# A nanobody against a fungal dynein light chain

The surface covered by this nanobody, on a dynein light chain from sordariomyceta, ran from the end of one helix through a short loop into the next helix, and across to neighbouring strands and their turns. Every structure here was computed, and every statement about binding came from a prediction rather than a measurement.

Target sequence: MPGQNEKEAVPSKDQVDAQVKSADMSDEMQQEAIEIAQEAMLKFNIEKDIAQHIKKTFDDRKGPTWHCIVGRNFGSFVTHETKHFIYFYLGHCAILLFKTQ

Starting nanobody: QVQLVESGGGLVQAGGSLRLSCAASGLTSSLALMAWFRRAPGKEREFVAAINLIYDVTYYADSVKGRFTISRDHAKNTVSLQMNSLRPEDTAVYYCAARGKSSSRKGLDEDSFDYWGQGTRVTVSA

The two are predicted to dock like this:
């Protein structure tokens, strides 16, 4: 059952799949963000829908208000709640996830 | 439509390696996800590994993590499964599967895939 939240613990390919570029976030929450993003990319092929799934899941689990941007190449500058910011790549997909009040 | 053809199966001793290939033809630009499944004698077909064709994100069953690697060759529309440290319990017919970009299916279970190959047999002897 691949949907049991068991993501790759495989050789160098797994390390290439997820690359945290910048974070102000606990290690546990960073791992949760990566796992939810991997799930979203199974379910959706369109960047908007991927972002929506991640944002809604975090709102539901962590409380509002989260924001998520998904794309291949973008610049960003945002203000975020302390300890609630991550910017990472999953494969070739860039994901920005952060919380505001 | 999409056709999938597996190759690379065979007999190998425990601890050995094999590399399977899946060649996709037809409307391959319509594909979003490709995967490997396997069916051991007397068992149901189970998920092994998958790769998202849009971003190259990979997924693995727990039973193969650390031993198997899925990859793709963008130029040839080919997905490969490198199988290392093989065990007798890896003996199965291995199937290539694919899911289209417009599919409403969203998981990694057997029912979530639109296209299937005929399979290639892998036998791992003790």
């Amino acid at each position: 059952m691949p949907g049991q939240n068991e993501k790759e613990a495989v050789p160098s390919k797994d390390q290439v799949d997820a690359q945290v570029k910048s974070a102000d976030m606990s290690d546990e929450m960073q791992q949760e963000a990566i796992e939810i993003a991997q799930e979203a990319m199974l379910k959706f092929n369109i960047e908007k829908d991927i972002a929506q799934h991640i944002k809604k899941t975090f709102d539901d689990r962590k409380g509002p208000t989260w924001h998520c941007i998904v794309g291949r190449n973008f610049g960003s500058f945002v203000t975020h709640e302390t300890k609630h910011f991550i910017y990472f790549y999953l494969g070739h997909c860039a994901i920005l996830l952060f919380k505001t009040q | 439509q999409v056709q999938l053809v597996e190759s690379g199966g065979g007999l190998v001793q425990a601890g050995g390696s094999l590399r399977l290939s899946c060649a996709a033809s037809g409307l391959t630009s319509s594909l979003a996800l490709m995967a490997w499944f396997r069916r051991a004698p007397g068992k149901e077909r189970e998920f092994v590994a998958a790769i998202n064709l849009i971003y190259d994100v990979t997924y693995y069953a727990d039973s193969v993590k650390g031993r198997f690697t899925i990859s793709r060759d963008h130029a040839k529309n080919t997905v490969s499964l490198q199988m290392n440290s093989l065990r007798p319990e890896d003996t199965a017919v291995y199937y290539c599967a694919a899911r289209g970009k417009s599919s409403s299916r969203k998981g990694l279970d057997e029912d979530s895939f639109d296209y299937w190959g005929q399979g290639t047999r892998v036998t791992v002897s003790a």

Residues were numbered sequentially along each chain, not by an antibody scheme. In the starting model, the binder's CDR2 lay across target Met41, reaching target Arg72 and His92 on one side and Asp17 and Gln38 on the other. CDR3 met target Leu42, Lys43 and Asn45. Each mutant was built from, and compared with, the best design so far.

## The helix around target Leu42

Phenylalanine in place of binder Tyr59, with isoleucine in place of Arg99, was predicted to impair binding severely. The original residues had hydrogen-bonded to the target backbone at Gln38 and Leu42, respectively, which neither new side chain could do. Phe59 packed against target Met41 and Leu42 in a shifted pose, while Ile99 found no steady partner.

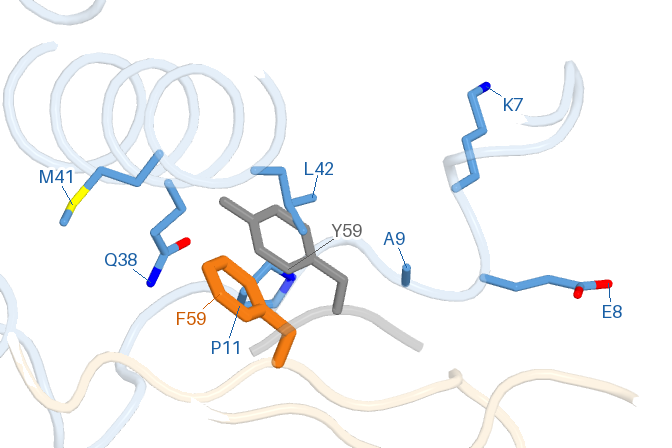
Phenylalanine in place of Tyr59 near target Gln38, Met41 and Leu42, with the old side chain gray, the new one orange and target residues blue. Each close-up shows one of several predicted models, with close polar atoms joined by dashes; the text counts only contacts that most of the models share.

Asparagine in place of Leu108, in CDR3, was predicted to impair binding. It still touched target Leu42, but the binder moved and its Lys106 left target Lys43. A polar amide was probably a poorer partner for leucine.

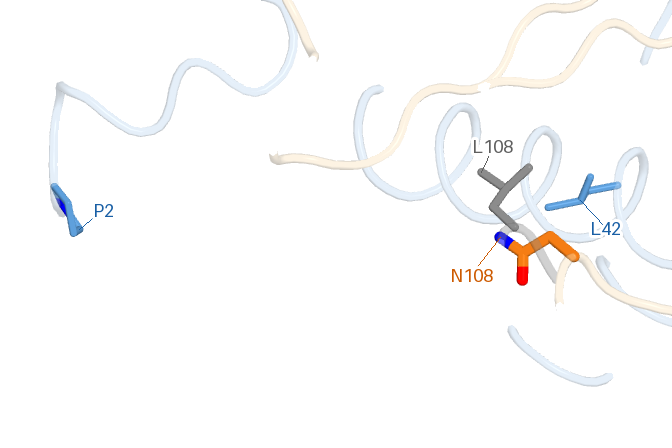
Asparagine in place of Leu108, with target Pro2 and Leu42.

With isoleucine in place of binder Val57 and phenylalanine in place of Tyr59, predicted binding was greatly impaired. No reliable pose emerged, so the fate of the valine's packing against target Met41 and Leu90 was unknown.

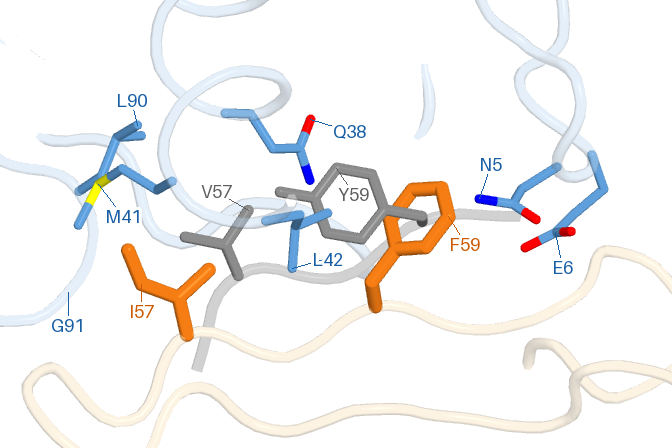
Isoleucine in place of Val57 and phenylalanine in place of Tyr59, with target Gln38, Met41 and Leu90.

## The CDR2 footprint around target Met41

Isoleucine in place of Leu33 in CDR1, with phenylalanine in place of Tyr55 in CDR2, was predicted to improve binding. The pose shifted, and Ile33 rested against target Leu42, which the leucine had only grazed. Phe55 gave up the tyrosine's hydrogen bond to target Glu47 and its packing with Arg72 and His92, but lay against Asn45, Glu47 and Ile50 as well as Met41 and Cys93. Closer nonpolar packing may have helped, though neither change could be credited alone. Both were carried forward.

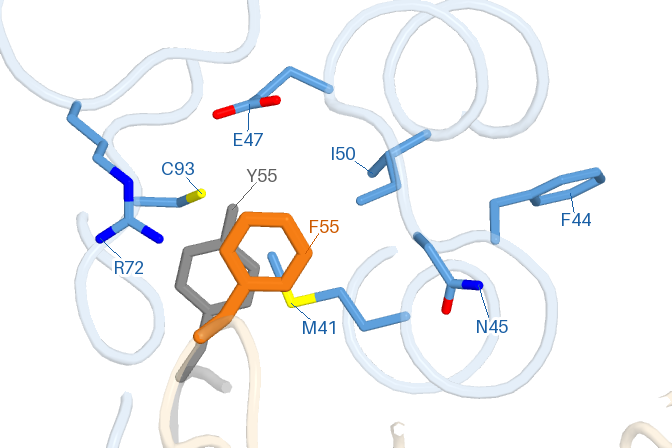
Phenylalanine in place of Tyr55, with target Met41, Glu47, Ile50 and Cys93.

Leucine in place of binder Val57, with lysine in place of Thr58, was predicted to impair binding sharply. The complex could not be modelled with confidence. The threonine had held target Asp17 through both backbone and side chain, and an opposite charge was apparently not enough to rescue the pair.

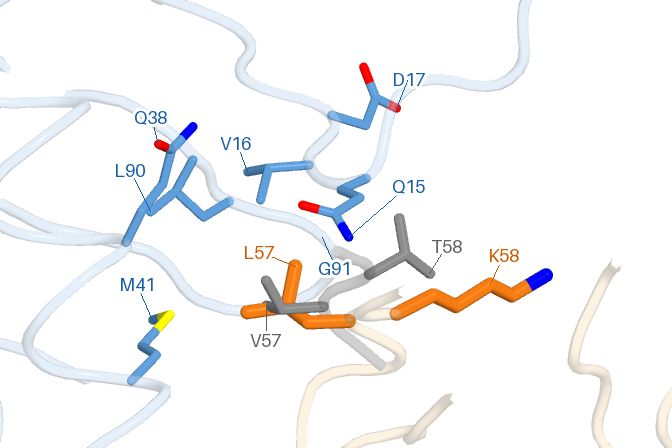
Leucine in place of Val57 and lysine in place of Thr58, with target Asp17, Met41 and Leu90.

Proline in place of binder Ile54 and phenylalanine in place of Lys106 together impaired predicted binding. Pro54 kept the backbone hydrogen bond to target Arg72 but no longer touched Asn45. Phe106 lay against target Lys43 without the lysine's hydrogen bond to its backbone. Binder Ile33, Asn52 and Phe55 also lost contacts.

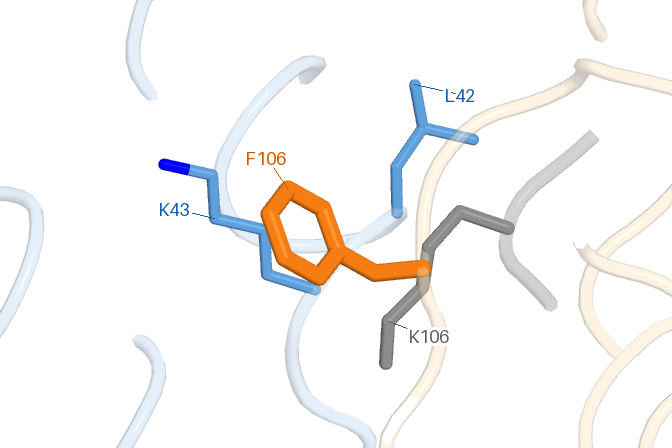
Phenylalanine in place of Lys106, with target Leu42 and Lys43.

On its own, threonine in place of binder Val57 was predicted to impair binding greatly, and it left the pose uncertain. Threonine resembles valine in shape but swaps a methyl for a hydroxyl, suggesting that target Met41 and Leu90 needed a nonpolar neighbour.

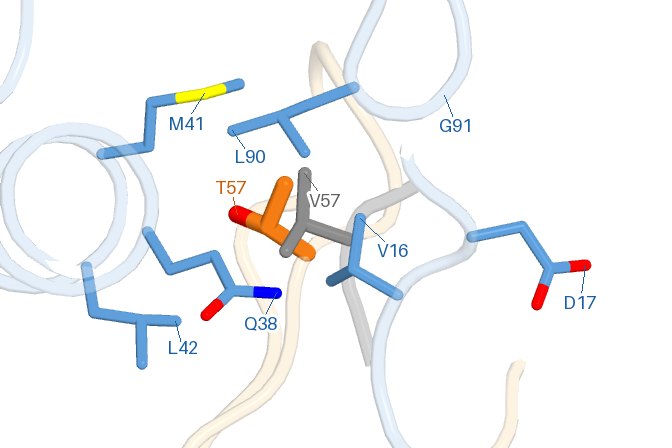
Threonine in place of Val57, with target Met41 and Leu90.

The mutant with valine in place of binder Ile33 and asparagine in place of Phe55 showed severely impaired predicted binding. It gave no trustworthy pose. Both side chains were smaller, which plausibly removed packing against target Leu42 and around Met41 and Ile50.

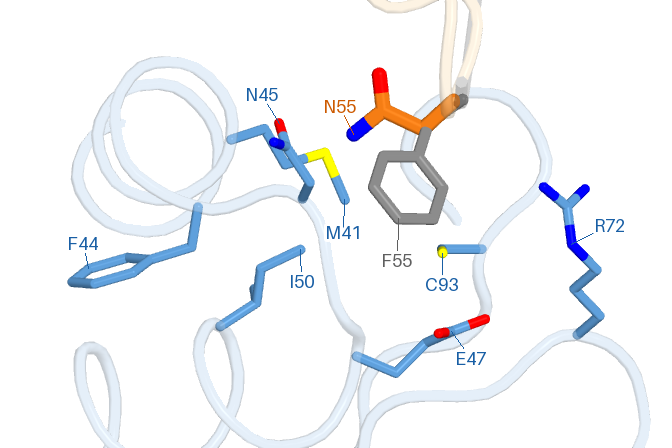
Asparagine in place of Phe55, laid onto the earlier pose, with target Met41, Ile50 and Cys93.

Isoleucine in place of binder Tyr59, with aspartate in place of Lys101, was predicted to impair binding heavily, again without a dependable pose. Isoleucine lacked the tyrosine's hydroxyl for bonding to target Gln38. Lys101 had reached target Asn45 through its backbone, so the aspartate's role was unclear.

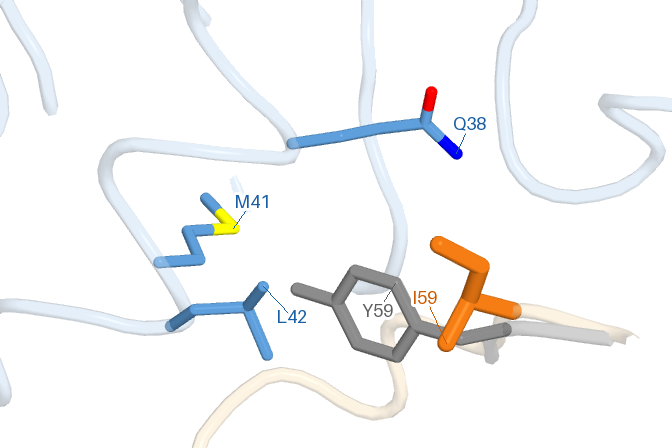
Isoleucine in place of Tyr59, laid onto the earlier pose, with target Gln38, Met41 and Leu42.

With tryptophan in place of binder Ile54 and aspartate in place of Val57, predicted binding was far weaker, and the nanobody could not be placed reliably. A charge beside target Met41 and Leu90 was a likely burden, although the tryptophan's bulk may also have contributed.

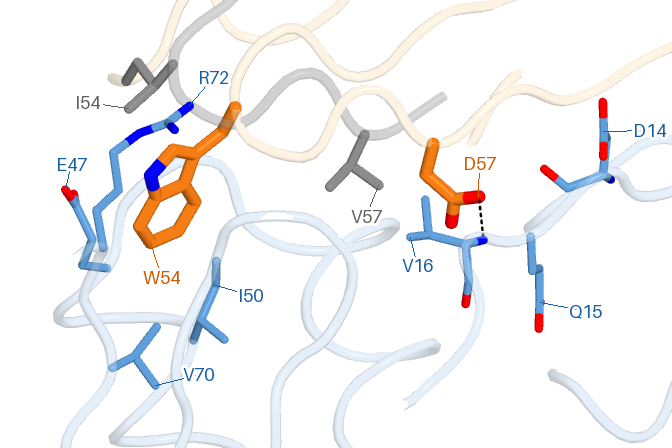
Tryptophan in place of Ile54 and aspartate in place of Val57, with target Val16, Glu47, Ile50 and Arg72.

Asparagine in place of binder Tyr59 was predicted to impair binding greatly. The shorter side chain still touched target Leu42 but lost both packing and hydrogen bond at Gln38. As the pose moved, binder Thr58 lost its backbone bond to target Asp17, and new contacts from binder Ala32 and Arg99 apparently did not compensate.

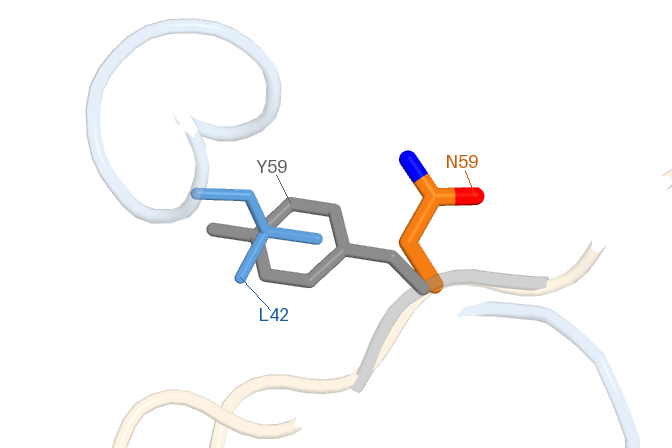
Asparagine in place of Tyr59 beside target Leu42, with the old binder laid onto the new pose.

Arginine in place of binder Phe55, with tyrosine in place of Asp56, strongly impaired predicted binding. Arg55 gained a salt bridge to target Glu47 and a hydrogen bond to the Asn45 backbone, but lost the packing with Ile50. Tyr56 touched target His92 without the aspartate's hydrogen bond, and binder Ile54 lost its bond to target Arg72.

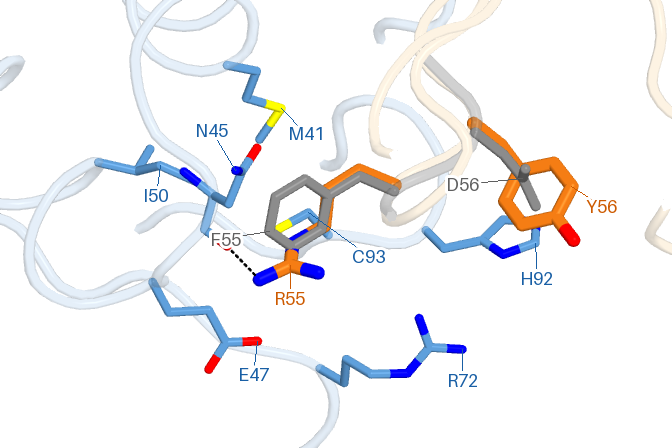
Arginine in place of Phe55 and tyrosine in place of Asp56, with target Glu47, Arg72 and His92.

Leucine in place of binder Phe55 was predicted to impair binding severely, and no convincing pose was found. Hydrophobic character alone seemed insufficient among target Met41, Ile50 and Cys93, where a broad, flat ring probably fitted better.

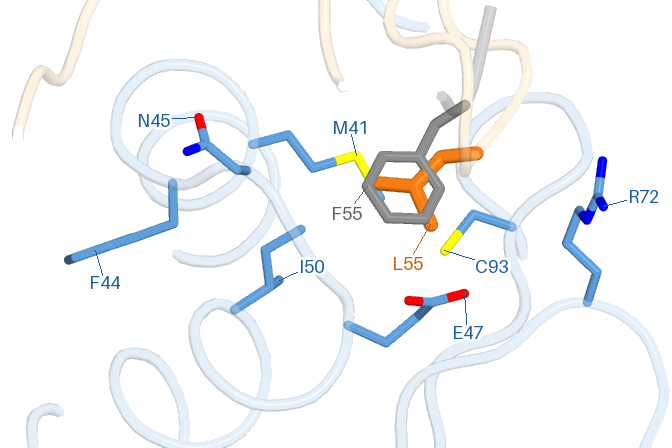
Leucine in place of Phe55, with target Met41, Ile50 and Cys93.

## The helix face and the target's N-terminal stretch

Tyrosine in place of binder Leu108 was predicted to impair binding sharply. The ring reached beyond target Leu42 to Glu8, Pro11 and Lys43, but the nanobody shifted, and its Ile54, Phe55 and Asp56 lost packing with target Asn45, Ile50 and His92, respectively. The extra reach appeared to come at CDR2's expense.

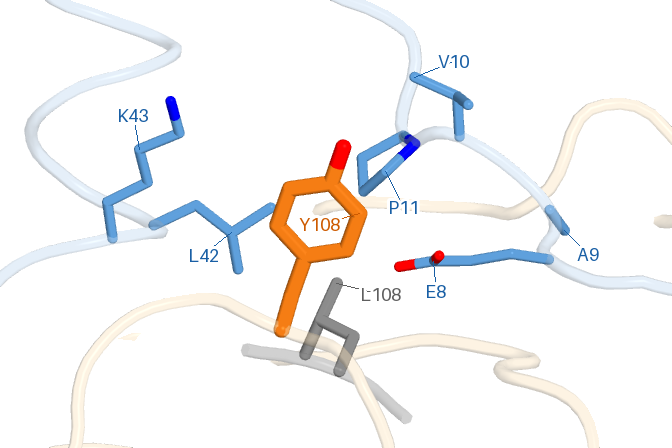
Tyrosine in place of Leu108, with target Glu8, Pro11, Leu42 and Lys43.

With glutamine in place of binder Ala32 and methionine in place of Val57, predicted binding was greatly impaired. Gln32 hydrogen-bonded to target Asn45, which alanine had scarcely reached, and to the Leu42 backbone. Met57 kept target Leu90 but traded Met41 for Asp17 and Gln38 in an altered pose, perhaps because it was too long for the valine's space.

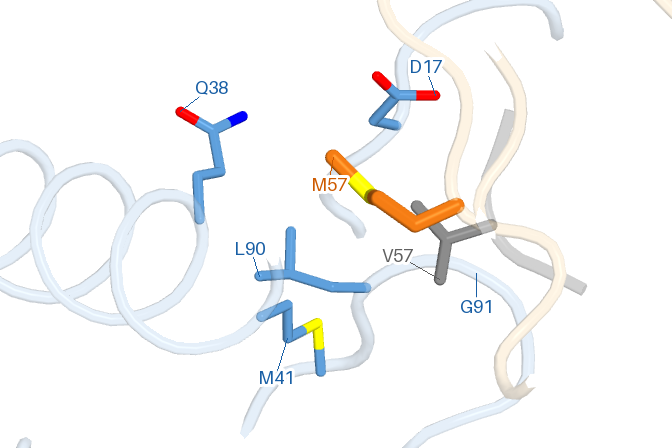
Methionine in place of Val57, with target Asp17, Gln38, Met41 and Leu90.

Tryptophan in place of binder Tyr59 was predicted to impair binding heavily. The larger ring met target Asp14, Met41 and Leu42 in a displaced pose but abandoned Gln38. As with asparagine at this position, losing that residue's packing and backbone hydrogen bond was a plausible cause.

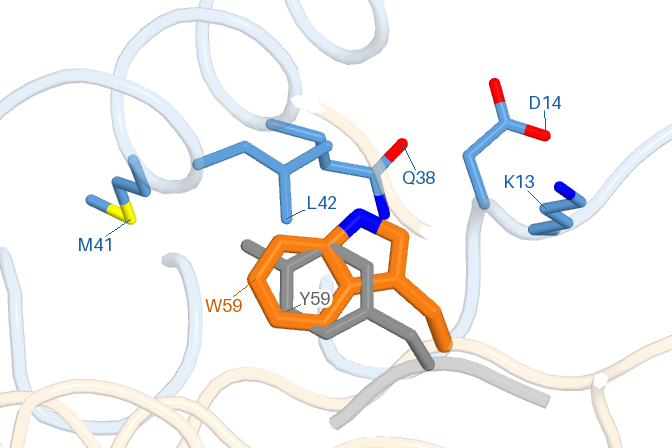
Tryptophan in place of Tyr59, with target Asp14, Gln38, Met41 and Leu42.

## From target Cys93 to the Asn45 loop

Tryptophan in place of binder Phe55 was predicted to improve binding. The indole kept target Met41, Glu47, Ile50 and Cys93, let go of Asn45, and regained the packing with Arg72 and His92 that the original tyrosine had made. Its wider face seemed to span both sides of the site. This mutant became the best design so far.

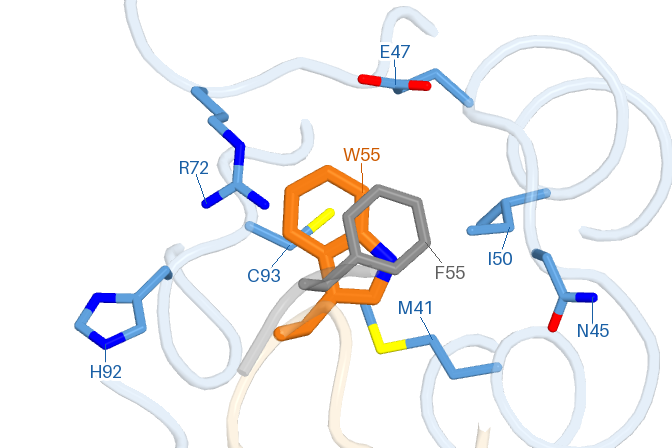
Tryptophan in place of Phe55, with target Met41, Ile50, Arg72 and His92.

Glutamine in place of binder Trp55 severely impaired predicted binding. The backbone bond to target His92 survived, as did contact with Met41 and Cys93, but packing with Glu47, Ile50, Arg72 and His92 disappeared. This again pointed to the value of an aromatic surface.

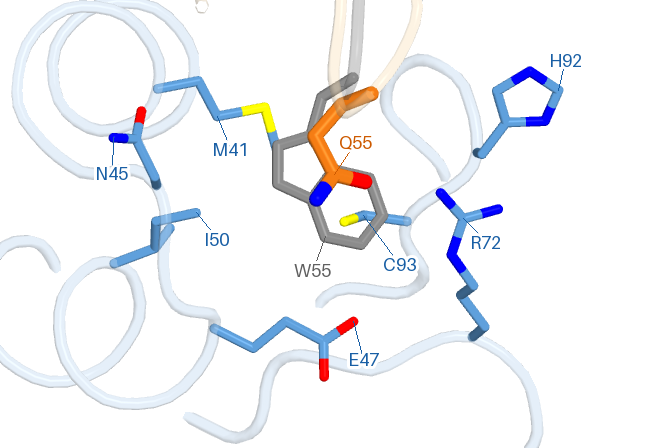
Glutamine in place of Trp55, with target Met41, Glu47, Ile50 and Cys93.

Leucine in place of Lys101, in CDR3, was predicted to leave binding essentially unchanged. The backbone hydrogen bond to target Asn45 persisted and the leucine added packing there, while binder Trp55 lost touch with target Ile50. The change was not kept.

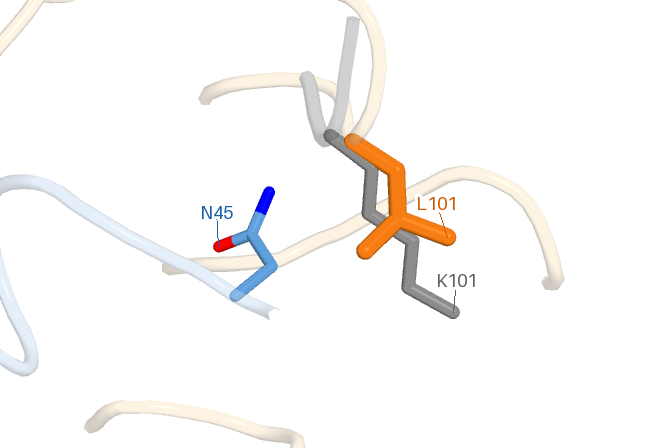
Leucine in place of Lys101, with target Asn45.

## The whole interface

The best design overall carried isoleucine in place of Leu33 and tryptophan in place of Tyr55. Its interface was modelled with confidence, and it was predicted to bind far better than the starting nanobody.

Final nanobody: QVQLVESGGGLVQAGGSLRLSCAASGLTSSLAIMAWFRRAPGKEREFVAAINLIWDVTYYADSVKGRFTISRDHAKNTVSLQMNSLRPEDTAVYYCAARGKSSSRKGLDEDSFDYWGQGTRVTVSA

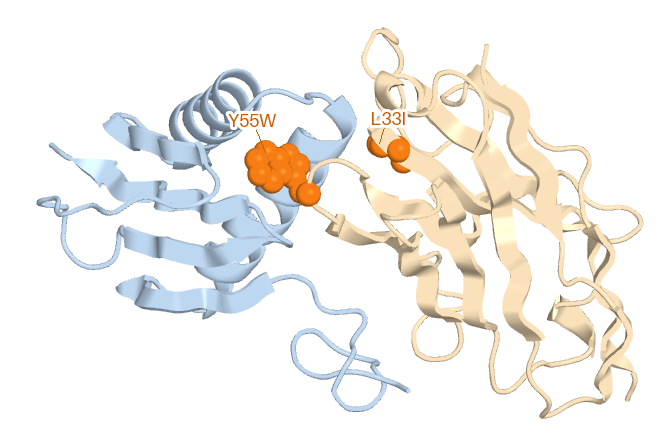
The final complex, with the target pale blue, the binder pale orange and the side chains that differ from the start as orange spheres.

The predictions favored an interface carried by CDR2. Binder position 55 did best with a large aromatic ring, spanning target Met41, Ile50, Arg72, His92 and Cys93. Position 57 favored a small nonpolar valine against target Met41 and Leu90, although only threonine was tested there alone. Position 59 favored tyrosine, which both packed against the helix and hydrogen-bonded to the backbone of target Gln38. Around these, binder Ile33 and Leu108 offered aliphatic surfaces to target Leu42, while binder Asp56 and Thr58 hydrogen-bonded to target His92 and Asp17. Of those four binder positions, only 108 was changed in isolation.

The predictions argued against non-aromatic residues at binder position 55, polar or larger ones at 57, any tested replacement of Tyr59, and an amide or bulky ring at 108. New contacts at the edges brought no predicted benefit in mutants that disturbed the packing of CDR2.